Engineer: How does a nanobody get a grip on a patch of strands and loops where greasy side chains, charged groups and bare backbone lie side by side? That is the problem posed by this bacterial DUF4440 domain-containing protein.

The target sequence: MKGNPAPAGDLYSKGDDVTLGNPFGPFAHGWKQVVETMEKAASYYRDGDAAGFENIAKRVTPELAYLVEVERLRSKVGGRSDVTPLALRVTTVFRPEDGLWKIVHRHADPITTTQPADSVLRR

The starting nanobody: EVQLVESGGGLVQPGRSLTLSCAASGFTISYLLLGWYRQAPGKQRELVAAIFDDGIAYADSVKGRFTISRDNAKNSIYLQMNSLRPEDTALYYCAANDFSKQRQYWGQGTQVTVSS

Predicted starting complex, target first:
Amino acid sequence: MKGNPAPAGDLYSKGDDVTLGNPFGPFAHGWKQVVETMEKAASYYRDGDAAGFENIAKRVTPELAYLVEVERLRSKVGGRSDVTPLALRVTTVFRPEDGLWKIVHRHADPITTTQPADSVLRR
Amino acid sequence: EVQLVESGGGLVQPGRSLTLSCAASGFTISYLLLGWYRQAPGKQRELVAAIFDDGIAYADSVKGRFTISRDNAKNSIYLQMNSLRPEDTALYYCAANDFSKQRQYWGQGTQVTVSS
């Protein structure tokens, strides 16, 4: 009985303006690219839920909400103790659609510690 | 085991007040985006009020008349509805959004009817 947890894909807007920048590639723009990007990422790492989070900032207005956090990933359940902890900086922006807050933008990257200046170079 | 349960709906005359309550169980609401939503017959569901940490937002149609609040100790959300109008007639739902875990929870709704 209960509240009805939605699957992860149901949390996203399916509009042409939705965007996703995960750690594995360039931004996806529009629902088709976003779903393809999520499916590709899942095929690589299928680790399930985040292990924890640190809230940095959040805000709501009638038109938008945003959340800035550090998401921490690790697994102690899989029987393999060699899983390395990972952390992502995440910004997520939400818009109301048909009475639900839908993700219209998510950006995640692994830059959670100070990096050398030349780490910004692509070469 | 995870639930949101609304209460406090009913039939009231225009100009009167109601308080809606929403009790959460099986999860903690403290850091979630919490909201009240409503759907009138033949219309789309719409946001009424939202609370996210210290931030609060209201739909323009209810601003100044409705107040959302949260009681973390009781794991509950409230909607104080003052100066009710016939156009406030709707099924009212509470919802909680756990964006960090990418999950949303909904209640079953409570009916508010404003009529002479």
């Amino acid at each position: 009985m209960k509240g009805n947890p939605a699957p992860a894909g149901d949390l996203y807007s399916k509009g042409d303006d939705v965007t996703l920048g995960n750690p594995f590639g360039p931004f996806a723009h529009g629902w088709k690219q976003v779903v393809e990007t999520m499916e590709k990422a899942a095929s690589y790492y299928r680790d399930g839920d985040a292990a924890g989070f640190e809230n940095i900032a959040k805000r709501v207005t009638p038109e938008l909400a945003y959340l800035v956090e550090v998401e921490r990933l690790r697994s102690k359940v899989g029987g393999r103790s060699d899983v390395t902890p990972l952390a992502l900086r995440v910004t997520t922006v939400f818009r109301p659609e048909d009475g639900l807050w839908k993700i219209v933008h998510r950006h995640a990257d692994p830059i959670t510690t100070t990096q050398p200046a030349d780490s910004v170079l692509r070469r | 085991e995870v639930q949101l349960v609304e209460s406090g709906g009913g039939l009231v005359q225009p100009g009167r007040s109601l308080t809606l309550s929403c009790a959460a169980s099986g999860f903690t609401i403290s850091y979630l985006l919490l909201g009240w939503y409503r759907q009138a017959p033949g219309k789309q569901r719409e946001l009424v009020a939202a609370i996210f940490d210290d931030g609060i937002a209201y739909a323009d149609s209810v601003k100044g008349r409705f107040t959302i609040s949260r009681d973390n100790a009781k794991n509950s959300i409230y909607l104080q509805m003052n100066s009710l109008r016939p156009e406030d007639t709707a099924l009212y739902y509470c919802a909680a959004n756990d964006f960090s875990k990418q999950r949303q929870y909904w209640g079953q709704g409570t009916q508010v009817t404003v009529s002479s």

Analyst: It has to cover the nonpolar surface without leaving buried polar groups unpaired. The interfaces here are computer models, and every effect on binding is predicted from them, not measured. Numbering runs sequentially along each chain, not by an antibody scheme. Each trial is compared with the parent sequence, meaning the best design so far.

Engineer: In CDR3, binder Q104 rests against target L11 and hydrogen-bonds to the backbone of target W101. Say whether Q104T hurts or helps.

Analyst: Neither, by prediction, so the parent sequence stays. The shorter threonine keeps no steady contact, while binder F99 picks up target L67, which may offset the loss.

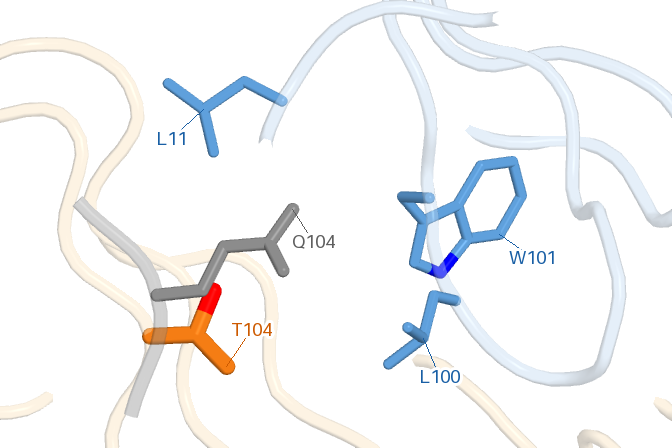
Q104T, with the old side chain in gray, the new one in orange, and target L11, L100 and W101 in blue. The close-ups each come from a single predicted structure, whose polar contacts are dashed; only those that persist from model to model count as bonds in the text.

Engineer: Binder Y31, in CDR1, makes a backbone hydrogen bond to target K58. Does Y31R reduce the binder's hold?

Analyst: No, the predicted hold is about the same, and Y31 stays. The backbone bond survives, though arginine puts a positive charge near K58 and binder Q104 loses its hydrogen bond. Neither change appears to cost much.

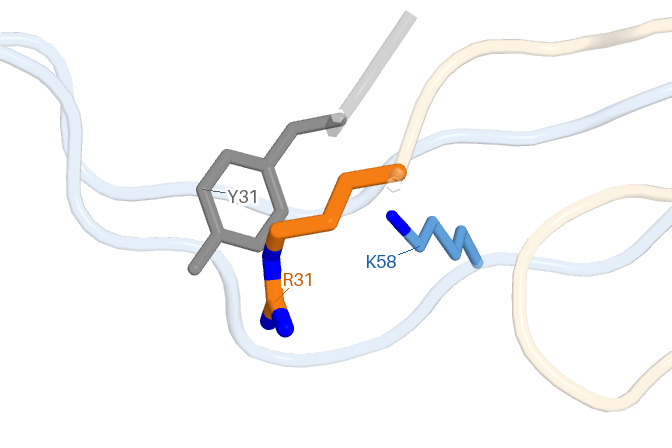
Y31R beside target K58.

Engineer: Binder F52, in CDR2, lies against target K58 and V60. Is F52W worth making?

Analyst: Probably, yes. A gain in binding is predicted, and F52W enters the parent sequence. Tryptophan keeps those contacts and extends to target R59, A65, Y66 and L67, while binder D53 gains a salt bridge to K58. The larger ring likely helps by spanning both strands.

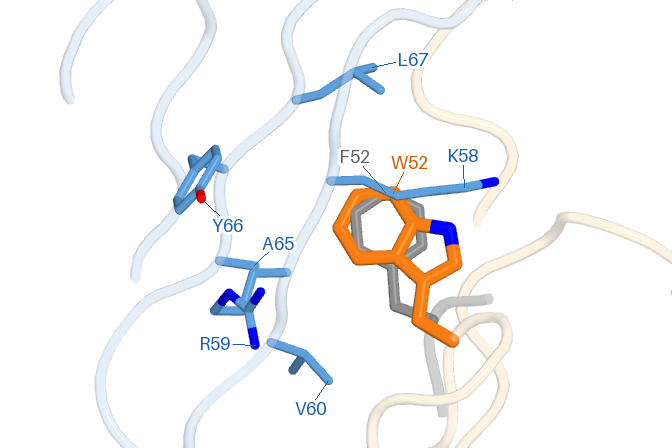
F52W with target K58, R59, V60, A65, Y66 and L67.

Engineer: Back to binder Y31 and its backbone bond to target K58. Does Y31L outperform the parent sequence?

Analyst: No, they are predicted to perform alike, so tyrosine stays. Leucine makes the same bond. Aromatic, charged and aliphatic residues all serve here, presumably because the contact uses the main chain.

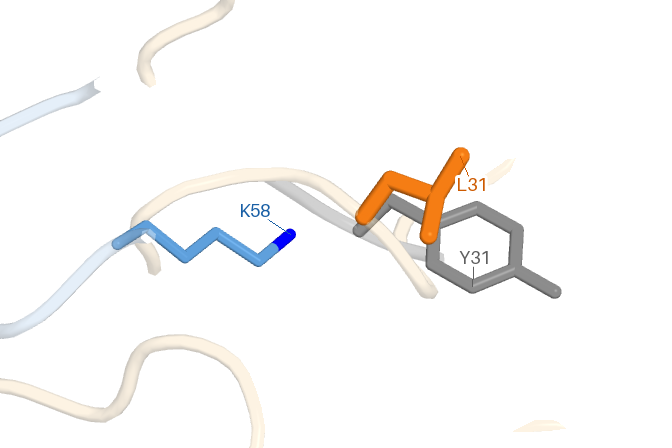
Y31L beside target K58.

Engineer: Binder W52 now covers target K58 to V60 and A65 to L67. Is binding gained or reduced with W52Y?

Analyst: Greatly reduced in the prediction, so W52 stays. The variant has no reliable modelled placement, so its contacts are unknown. Size alone is an incomplete explanation, since phenylalanine does dock here. Tyrosine's hydroxyl may be poorly accommodated against this largely nonpolar patch.

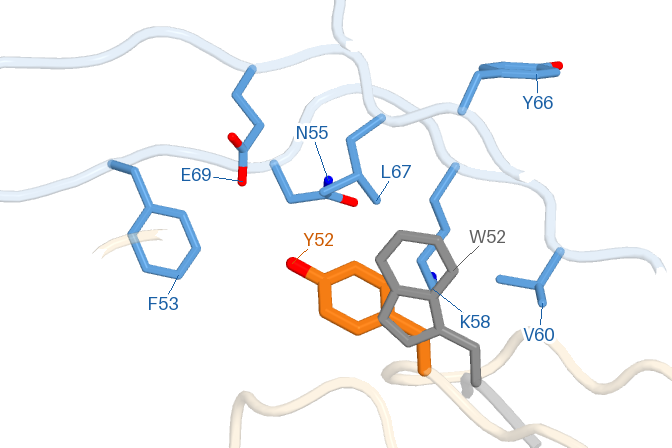
W52Y with nearby target residues, including K58, V60, Y66 and L67.

Engineer: In this parent sequence, binder Q104 still bonds to the backbone of target W101. Does the Q104D variant hold on more tightly?

Analyst: Seemingly not; its predicted grip loosens sharply, and the substitution is dropped. No trustworthy binding arrangement emerges. Threonine gives up that bond at little cost, so the trouble may be a negative charge near target L11 and L100.

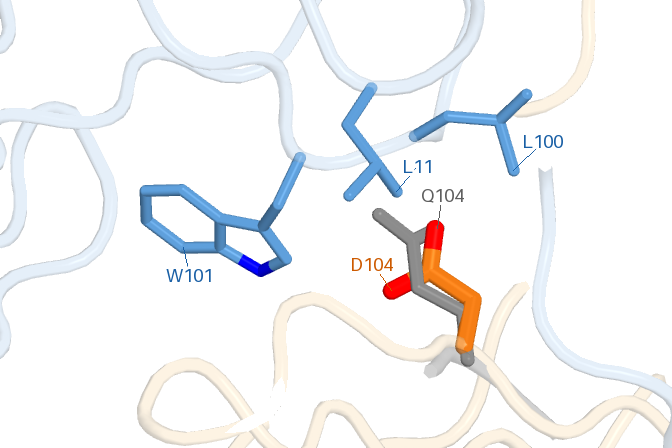
Q104D with target L11, L100 and W101.

Engineer: Binder K101, in CDR3, only grazes target F53. Say whether K101G hurts or helps.

Analyst: It is predicted to hurt badly, so lysine stays. The variant cannot be placed with confidence, and such a faint contact doesn't explain the loss. Glycine may loosen the loop that presents binder F99 and S100.

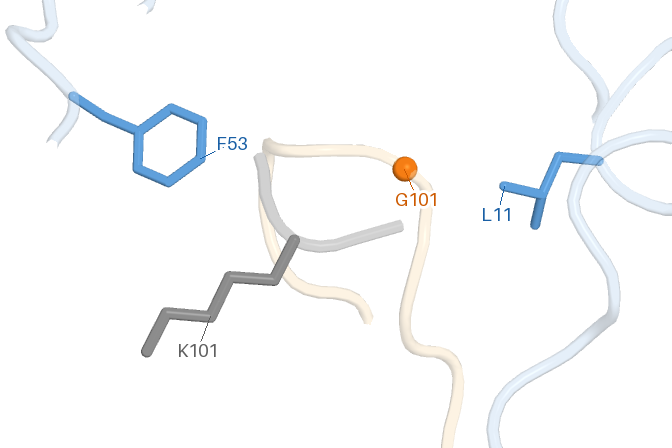
K101G, laid onto the parent's pose, with target L11 and F53.

Engineer: Take binder Q104 again, with its bond to the backbone of target W101. Does Q104I reduce the hold?

Analyst: Yes, the computed hold is much reduced, and glutamine stays. The docking is again uncertain. Isoleucine branches like the tolerated threonine but lacks its hydroxyl, so the position may prefer neutral polar residues. The threonine result comes from an earlier parent sequence, however.

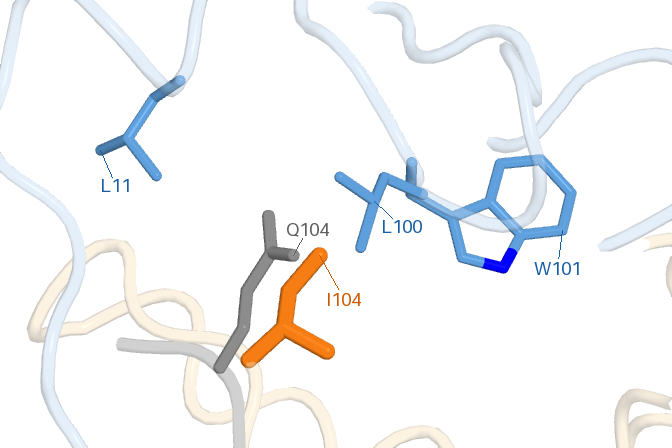
Q104I, laid onto the parent's pose, with target L11, L100 and W101.

Engineer: Binder A57, in CDR2, sits against target loop residues T61 and P62. Is A57V worth it?

Analyst: Not for binding; no real change is expected, and alanine stays. Valine also reaches target V60, but that extra contact apparently brings no net benefit.

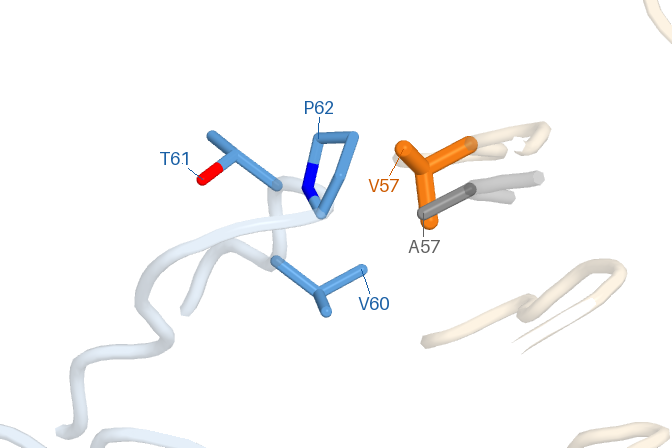
A57V with target V60, T61 and P62.

Engineer: Binder R103, in CDR3, leans on target P5. Does R103N outperform the parent sequence?

Analyst: No, it is predicted to underperform and is set aside. Asparagine has no lasting contact with the target, probably because it is too short to reach the proline ring.

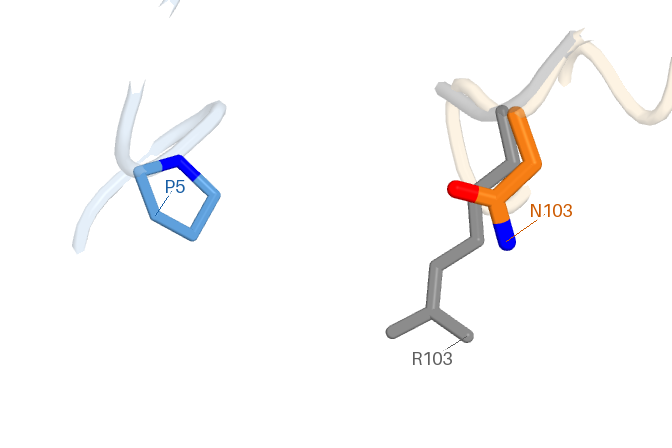
R103N near target P5.

Engineer: Binder G55, in CDR2, just brushes target V60. Is binding gained or reduced with G55S?

Analyst: Gained, by prediction, and G55S joins the parent sequence. Serine meets target R59 and hydrogen-bonds to the V60 backbone. Binder A50 also settles against V60, although binder S100 loses its hydrogen bond to target E69. A small polar residue plausibly suits this spot by pairing with exposed backbone.

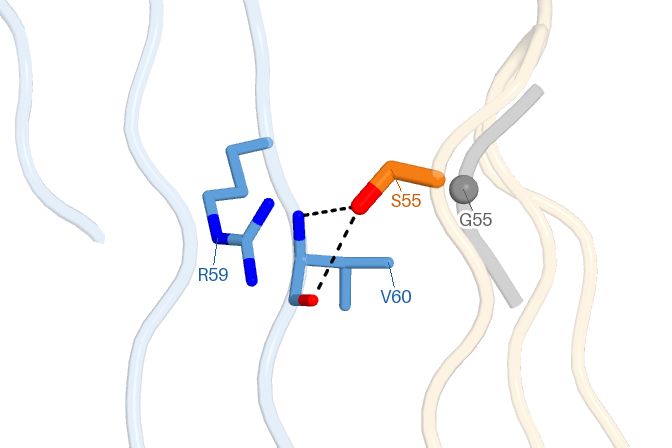
G55S with target R59 and V60.

Engineer: Binder Y58, also in CDR2, has only marginal contact with target P62. Does the Y58G variant hold on more tightly?

Analyst: Seemingly not; its modelled grip stays similar, and tyrosine is kept. Glycine is just as peripheral, which suggests the ring contributes little to the interface.

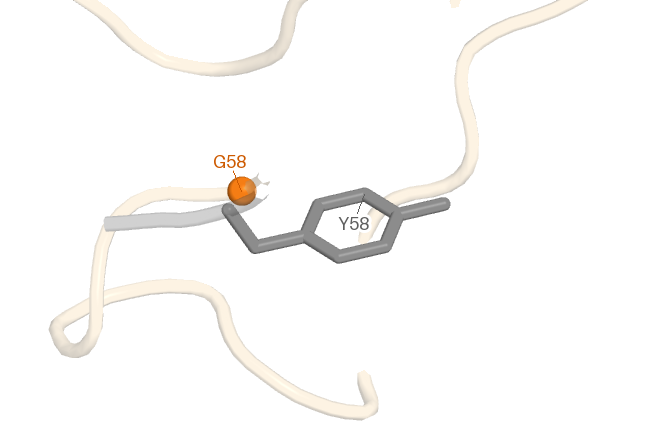
Y58G, with no target residue close enough to be drawn.

Engineer: Binder S100, in CDR3, now touches only target F53. Say whether S100H hurts or helps.

Analyst: It helps predicted binding and is carried into the parent sequence. Histidine keeps F53, lies against target E69 and restores the hydrogen bond to it. A polar ring likely fits well between an aromatic neighbor and a carboxylate.

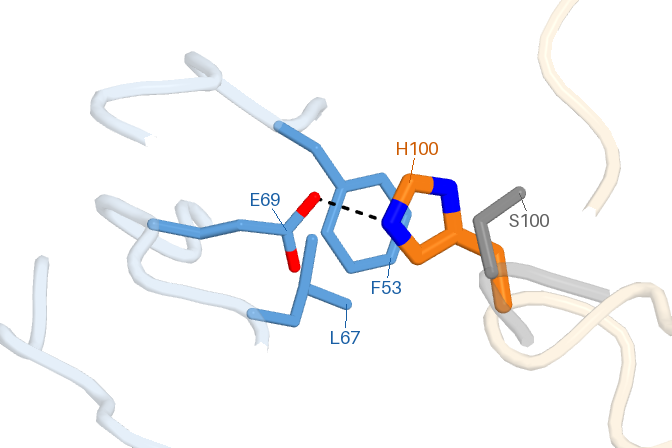
S100H with target F53, L67 and E69.

Engineer: Binder L33, in CDR1, presses against target W101. Does L33V reduce the hold?

Analyst: Yes, the predicted hold drops steeply, so leucine stays. Valine hardly reaches W101, and binder L47, A50 and W52 lose contact with target P62, V60 and A65, respectively. Leucine's length seems to help seat the surrounding surface too.

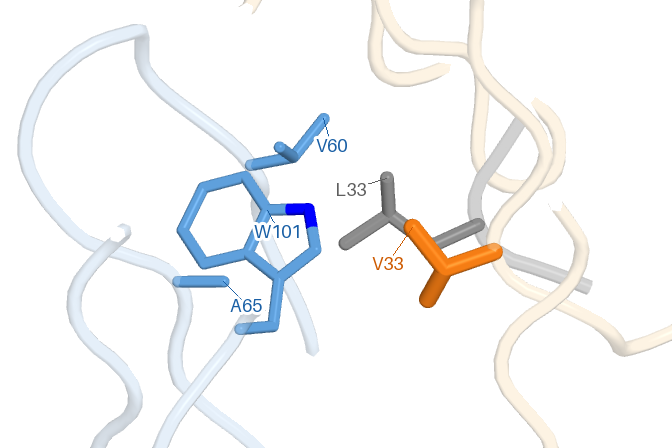
L33V with target V60, A65 and W101.

Engineer: Binder A57 now contacts target V60 as well as T61 and P62. Is A57L worth making?

Analyst: Probably not; binding is predicted to fall, and alanine stays. Leucine touches the same residues, but binder L47 loses target P62. The site may have room for valine, while leucine's greater bulk disturbs the neighboring fit.

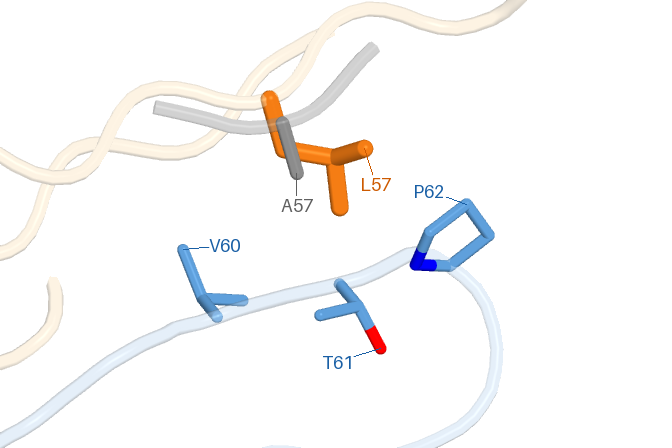
A57L with target V60, T61 and P62.

Engineer: Binder Y58 still only skims target P62. Does Y58F outperform the parent sequence?

Analyst: No, their computed binding is alike, so the substitution is not kept. Phenylalanine stays at the fringe, while binder L33 gains target V60 and binder W106 loses target L100. As with glycine, this side chain seems to matter little.

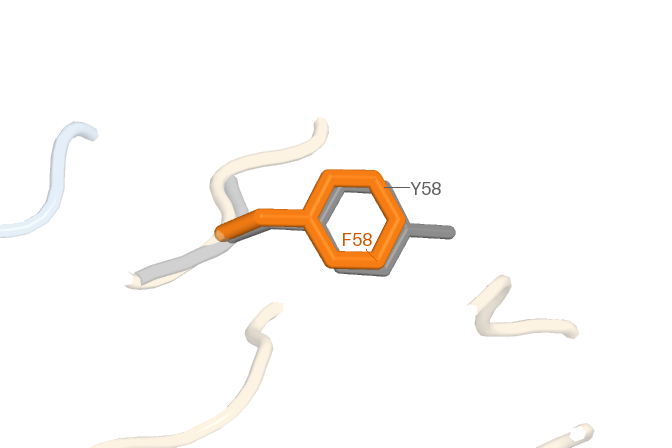
Y58F, with no target residue near enough to show.

Engineer: Return to binder L33, against the ring of target W101. Is binding gained or reduced with L33N?

Analyst: Reduced by a large predicted margin, and leucine stays. Asparagine scarcely meets W101, and the binder shifts on the target. Binder L47, Q104 and W106 lose target P62, L100 and G99, respectively. Together with valine, this suggests the position needs both reach and a nonpolar tip.

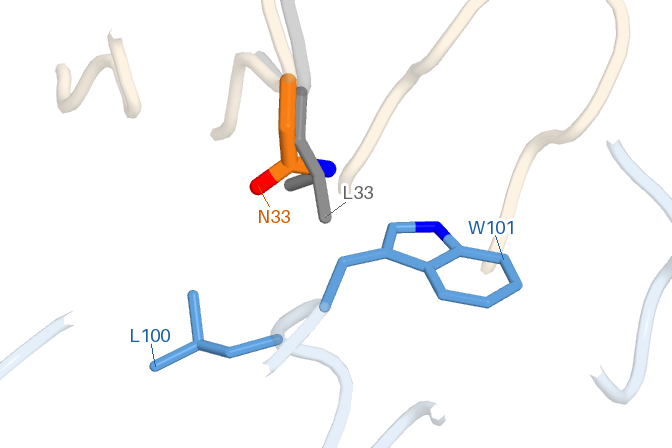
L33N, with the parent laid onto the variant's pose, near target L100 and W101.

Engineer: Which design ranks highest overall?

Analyst: The one carrying F52W, G55S and S100H. Its predicted binding is far better than the starting nanobody's, and its interface is modelled with confidence.

Its sequence: EVQLVESGGGLVQPGRSLTLSCAASGFTISYLLLGWYRQAPGKQRELVAAIWDDSIAYADSVKGRFTISRDNAKNSIYLQMNSLRPEDTALYYCAANDFHKQRQYWGQGTQVTVSS

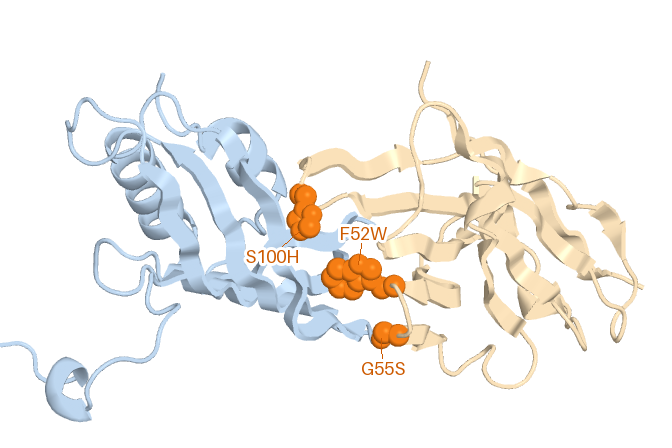
The whole final complex, with the target in pale blue, the binder in pale orange, and the side chains from F52W, G55S and S100H as orange spheres.

Engineer: So what does this target want from a binder?

Analyst: The predictions favor broad nonpolar contact backed by well-placed hydrogen bonds. On the binder, that means tryptophan at 52 across the target's strands, leucine at 33 against target W101, serine at 55 for the backbone of target V60, and histidine at 100 beside target F53 and E69. Binder Y37, F99 and W106 cover the region around target G99 to W101, and binder D53 pairs with target K58, though no trial tests those four positions.

They also favor a small residue at binder position 57, a neutral polar one at 104, and keeping K101 and R103, while 31 and 58 accept varied side chains. They argue against shortening 33 or 103, and against tyrosine at 52, leucine at 57, glycine at 101, and aspartate or isoleucine at 104.